Side-chain replacements in a minibinder against RuvA

The target was bacterial RuvA, a subunit of the Holliday junction branch migration complex.

Target sequence: MIALLTGRLAHKSPDAIIIDVNGVGYRVQIPFSTYYELPEEGKTVSLSIHTHVKEDSISLFGFRTLAEKEFFQLLISVSGIGPKMARDILSNIQPEELAAAIVQGNLVRLSSIPGIGKKTAERLVLELKEKVRKMDVAPSAQEAPSSEAPAEVADDVASALVNLGYKEAVVRKVLAEMSIEPDASTEAVLRQALKVLMK

Starting binder sequence: GMRERLEMYLYQLGRQYMILVEMLGKELAKAARGKPDYKEMQEIKDVMFDYFVKMQVTEINLKRLARAMRRAAQQ

All structures and binding effects described here, however plausible, were predicted rather than measured.

The first mutant was K54Y. In the binder's second helix, K54 formed a salt bridge with target E187 while lying near the like-charged R191. With K54Y in place, the target was predicted to be engaged less well than by the starting design, which remained the baseline. No reliable pose emerged, but tyrosine cannot supply a positive charge, so the pairing with E187 probably mattered.

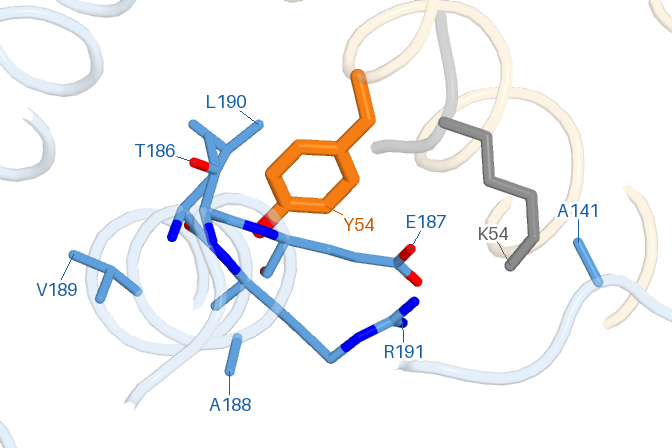
K54Y overlaid on the baseline pose near target E187 and R191, with the old side chain gray, the new one orange and target residues blue. Here and below, any dashes link polar atoms that lie close in one sampled model; the text counts only contacts that most of the models share.

Q56S/A68S altered the same helix, where Q56 packed against target L164 and L190, and A68 only grazed target F32, Y35 and Y36. As a result of these replacements, predicted affinity was lost, and the binder could not be placed with confidence. Serine may have been too short to cover the leucines, although A68S could have contributed.

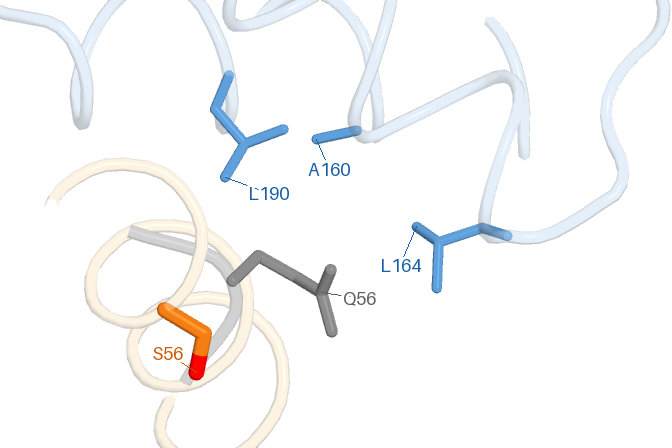
Q56S overlaid on the baseline pose near target A160, L164 and L190.

I60L replaced a second-helix residue nestled against target D156, V157, A160 and T186. It weakened the computed affinity and left the pose uncertain. Leucine has the same volume as isoleucine but branches farther from the backbone, which suggested that this patch was sensitive to shape.

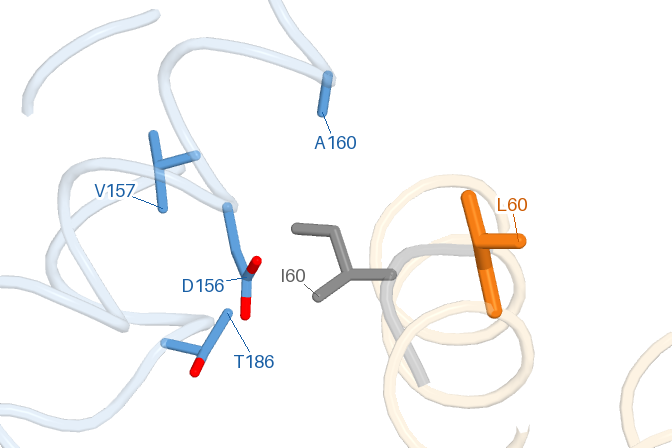
I60L overlaid on the baseline pose near target D156, V157, A160 and T186.

F49I/L65Q changed F49, which lay across target R191, L194, K195 and M198, and L65, which touched target F32. The mutant was predicted to engage the target less well than the baseline, with no dependable pose. A smaller side chain at 49 and a polar one at 65 could each have sacrificed nonpolar packing.

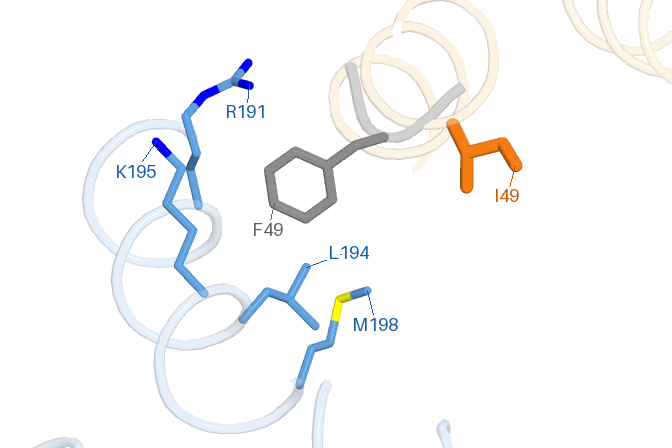
F49I overlaid on the baseline pose near target R191, L194, K195 and M198.

Y11D/I19P moved to the binder's first helix, where neither residue contacted the target consistently. Predicted affinity fell sharply, and no convincing pose was found. Lost contacts could not explain this. Proline interrupts helical hydrogen bonding and aspartate is a poor helix former, so the fold itself may have suffered.

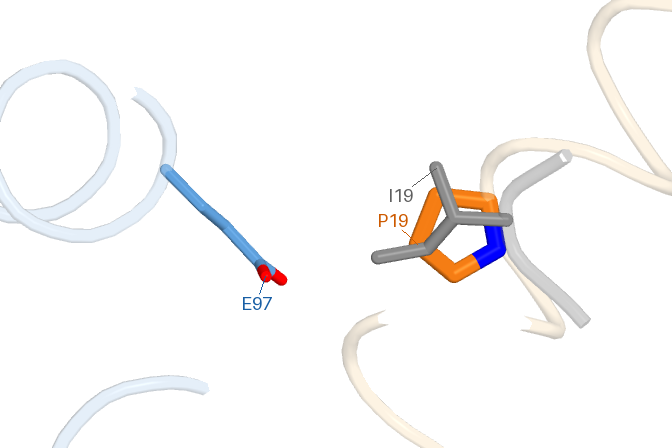
I19P overlaid on the baseline pose near target E97.

Q16L/V53R combined changes to first-helix Q16, which had no stable target contact, and second-helix V53, which packed against target E187 and R191. The pair greatly weakened modelled affinity, and the pose was unresolved. A long, positive arginine may have fitted badly beside R191, though Q16L could share the blame.

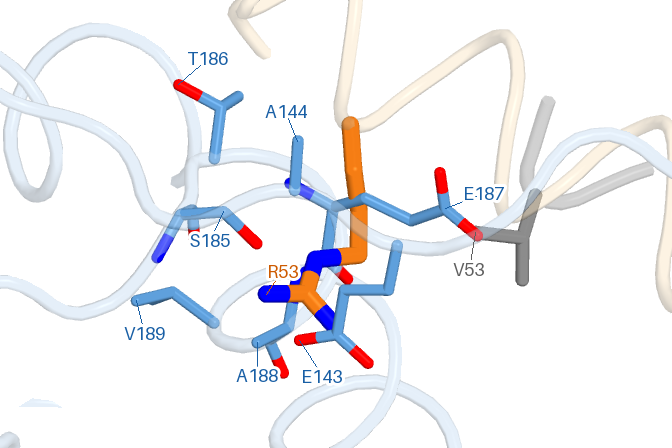
V53R overlaid on the baseline pose near target T186 and E187.

V57F/R64L came next. V57 rested on target E187, while binder R64 packed against target Y36, E148 and T186, formed salt bridges with E148 and D156, and hydrogen-bonded to T186. With both replacements in place, predicted engagement was far poorer and no pose could be trusted. Leucine could make none of those polar bonds, and phenylalanine may have added crowding.

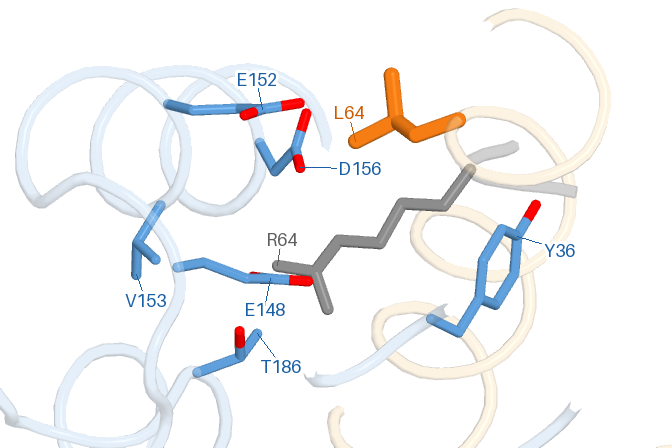
R64L overlaid on the baseline pose near target Y36, E148, D156 and T186.

A68I returned to the alanine that brushed target F32, Y35 and Y36. Computed affinity was lost, again without a secure pose. The sparse original contacts offered little explanation, but adding branched, nonpolar bulk near these rings brought no apparent benefit.

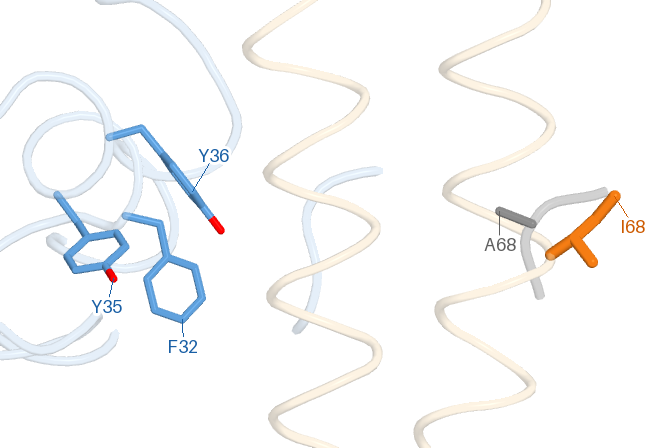
A68I beside target F32, Y35 and Y36.

Q56S/R67K shortened the glutamine on target L164 and L190 and replaced R67, the binder's salt-bridge partner for target D156. It weakened predicted affinity severely and gave no reliable placement. Lysine retains the charge but lacks arginine's reach and hydrogen-bonding geometry. That might explain a larger loss than with Q56S/A68S, although R67K was never tested alone.

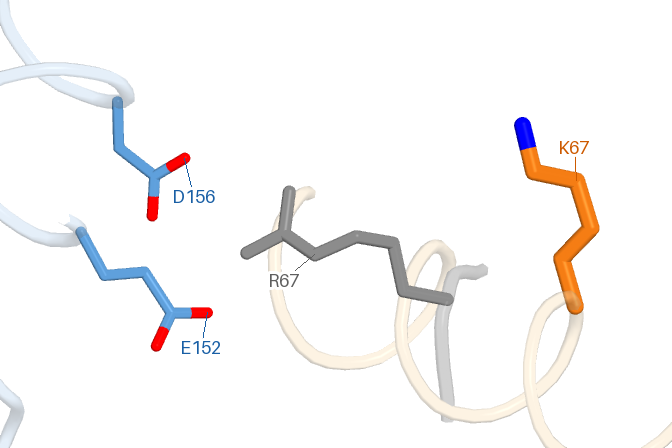
R67K overlaid on the baseline pose near target E152 and D156.

Y9R/A68R replaced first-helix Y9, which packed against target F32, and the lightly engaged A68. With these in place, the target was predicted to be engaged better, and the mutant became the baseline. The pose shifted, with R9 forming a salt bridge to target E97 and R68 to target E148. Binder M8 now packed against target F32 and Y36, and binder Q16 hydrogen-bonded to the backbone of target N92. Long, positive side chains probably suited these acidic sites, but neither replacement could be credited separately.

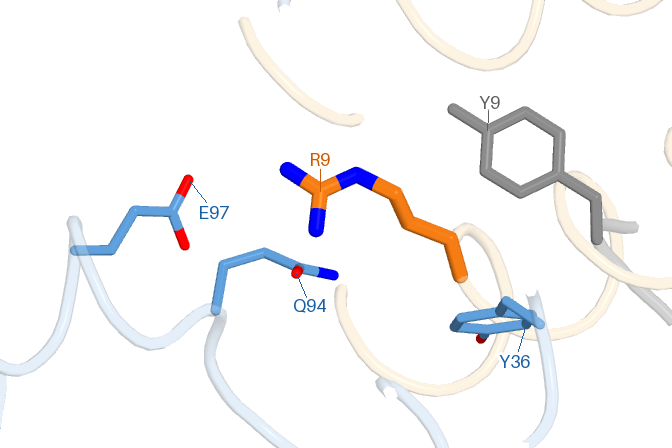
Y9R near target Y36, Q94 and E97, with the old binder overlaid on the new pose.

In Q12S/I60Y, first-helix Q12 had been hydrogen-bonding to the backbone of target S91, and I60 packing against target D156, A160 and T186. Much of the predicted affinity was lost, and the pose became uncertain. Serine may have fallen short of the backbone, while tyrosine may have overfilled a site that had already disfavored leucine.

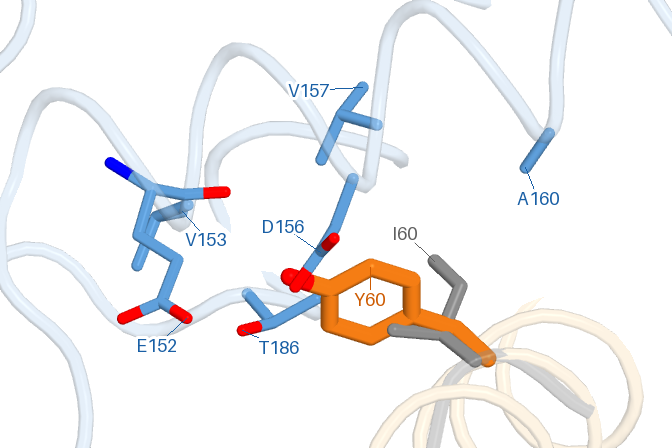
I60Y overlaid on the baseline pose near target D156, A160 and T186.

M18E/Y51K changed first-helix M18, which had no persistent target contact, and second-helix Y51, which packed against target R109 and S112 and hydrogen-bonded to S112. The pair improved predicted affinity and was carried forward into the baseline. E18 stayed clear of the target, K51 sat near the like-charged R109, and binder K54 gained packing against target E187. These contacts did not readily explain the improvement.

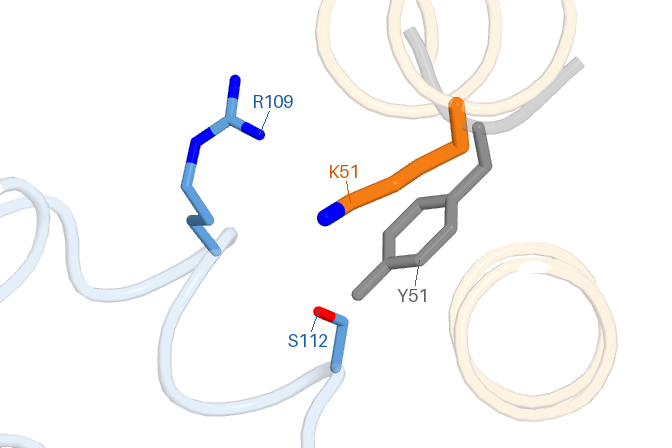
Y51K beside target R109 and S112.

R64G removed the binder side chain that paired with target E148 and D156 and hydrogen-bonded to T186. With glycine in place, modelled engagement was far worse than for the baseline. G64 made no lasting contact, and new packing of binder M2 on target P145 and binder N61 on target A144 did not compensate. This single replacement pointed to the arginine as an anchor, although glycine may also have loosened the helix.

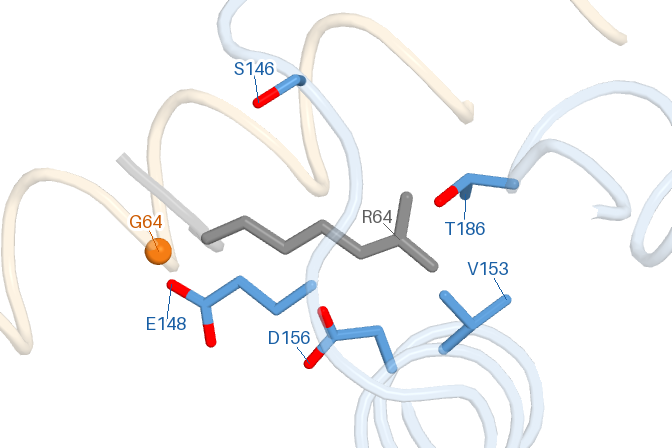
R64G beside target E148, D156 and T186.

R5L/R64N changed that arginine again, along with first-helix R5, which formed a salt bridge with target E37 and hydrogen-bonded to the backbone of target A141. Predicted affinity dropped steeply. L5 packed against target Y36, and N64 hydrogen-bonded to target S147 and D156. Elsewhere, binder M8 lost contact with target S33, and the salt bridges from binder R9 and K54 to target E97 and E187 disappeared. Neutral side chains seemed poor substitutes for charge pairing, though the cost could not be divided between them.

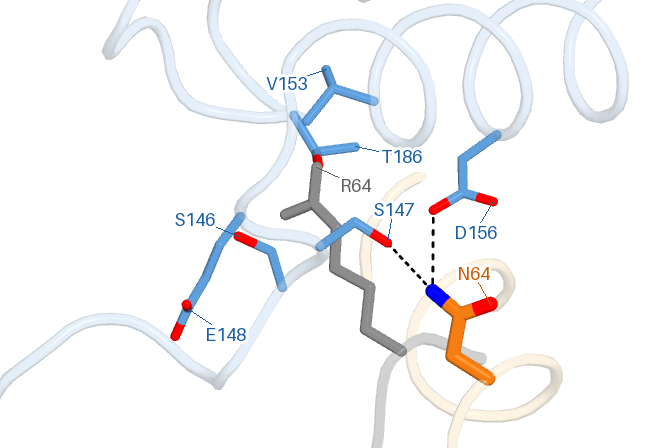
R64N beside target S147, E148, D156 and T186.

E40Y replaced a second-helix glutamate that scarcely reached target V108. It improved computed affinity and joined the baseline. Y40 packed against V108, and its ring presumably offered the valine a better nonpolar surface than a carboxylate had.

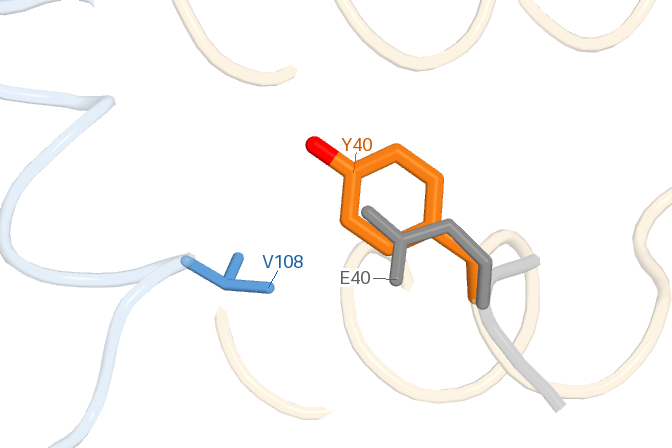
E40Y beside target V108.

L6K/V47I altered first-helix L6, which made no regular target contact, and second-helix V47, which packed against target V108 and R109. The mutant was predicted to engage the target less well than the baseline. K6 found no partner and I47 kept the same ones, so the contacts left the loss unexplained.

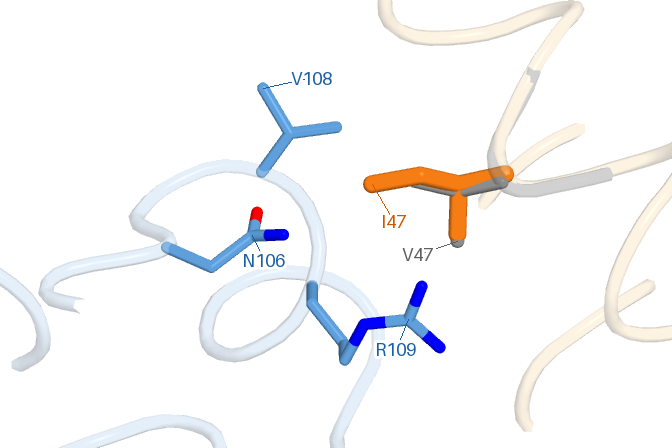
V47I beside target N106, V108 and R109.

F52L/K54V changed F52, which lay against target L164 and L194, and K54, the binder's partner for target E187. A large amount of predicted affinity was lost. L52 still touched both leucines, but V54 had no steady contact and the pose moved. Binder R64 gained a salt bridge to target E143, while binder M8, Q12 and R15 lost packing on target S33, N92 and P114, respectively. As with K54Y, removing the charge was a likely cause, though the smaller L52 may have contributed.

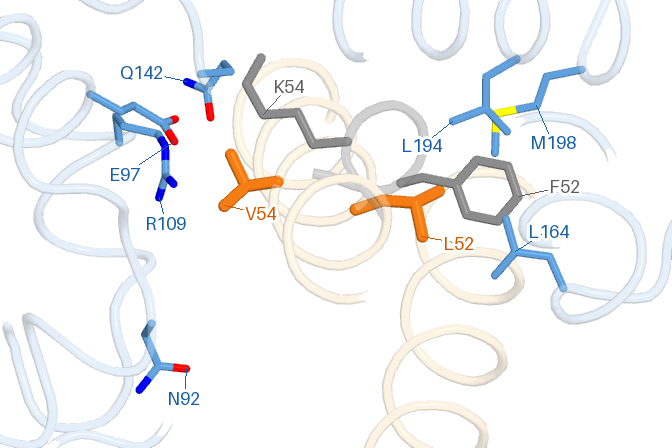
F52L/K54V near target R109, L164, L194 and M198.

The best design overall carried Y9R/M18E/E40Y/Y51K/A68R. It was predicted to bind far better than the starting design, with a confidently modelled interface.

Final binder sequence: GMRERLEMRLYQLGRQYEILVEMLGKELAKAARGKPDYKYMQEIKDVMFDKFVKMQVTEINLKRLARRMRRAAQQ

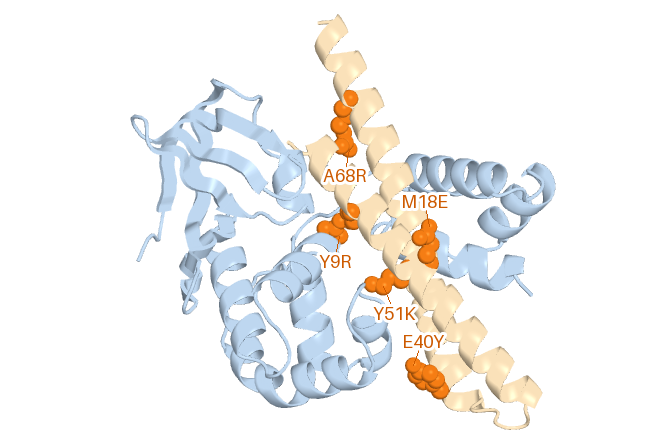
The final complex, with the target pale blue, the binder pale orange and the side chains differing from the start as orange spheres.

The predictions favored positive binder side chains facing RuvA's acidic residues. Support was clearest for R64 against target E148 and D156, and K54 against target E187. R9 and R68, introduced together, reached target E97 and E148, while R5 and R67 paired with target E37 and D156.

They also favored closely fitted nonpolar packing, with I60 against target A160 and T186, and Y40 against target V108. Evidence from paired replacements supported keeping F49, F52 and Q56 over the target surface formed by L164, L190, L194 and M198, small valines at 53 and 57, and Q12 within reach of the target S91 backbone. The changes to avoid, by these predictions, were neutralizing binder position 54 or 64, reshaping I60, placing isoleucine at 68 and, probably, introducing proline within a helix.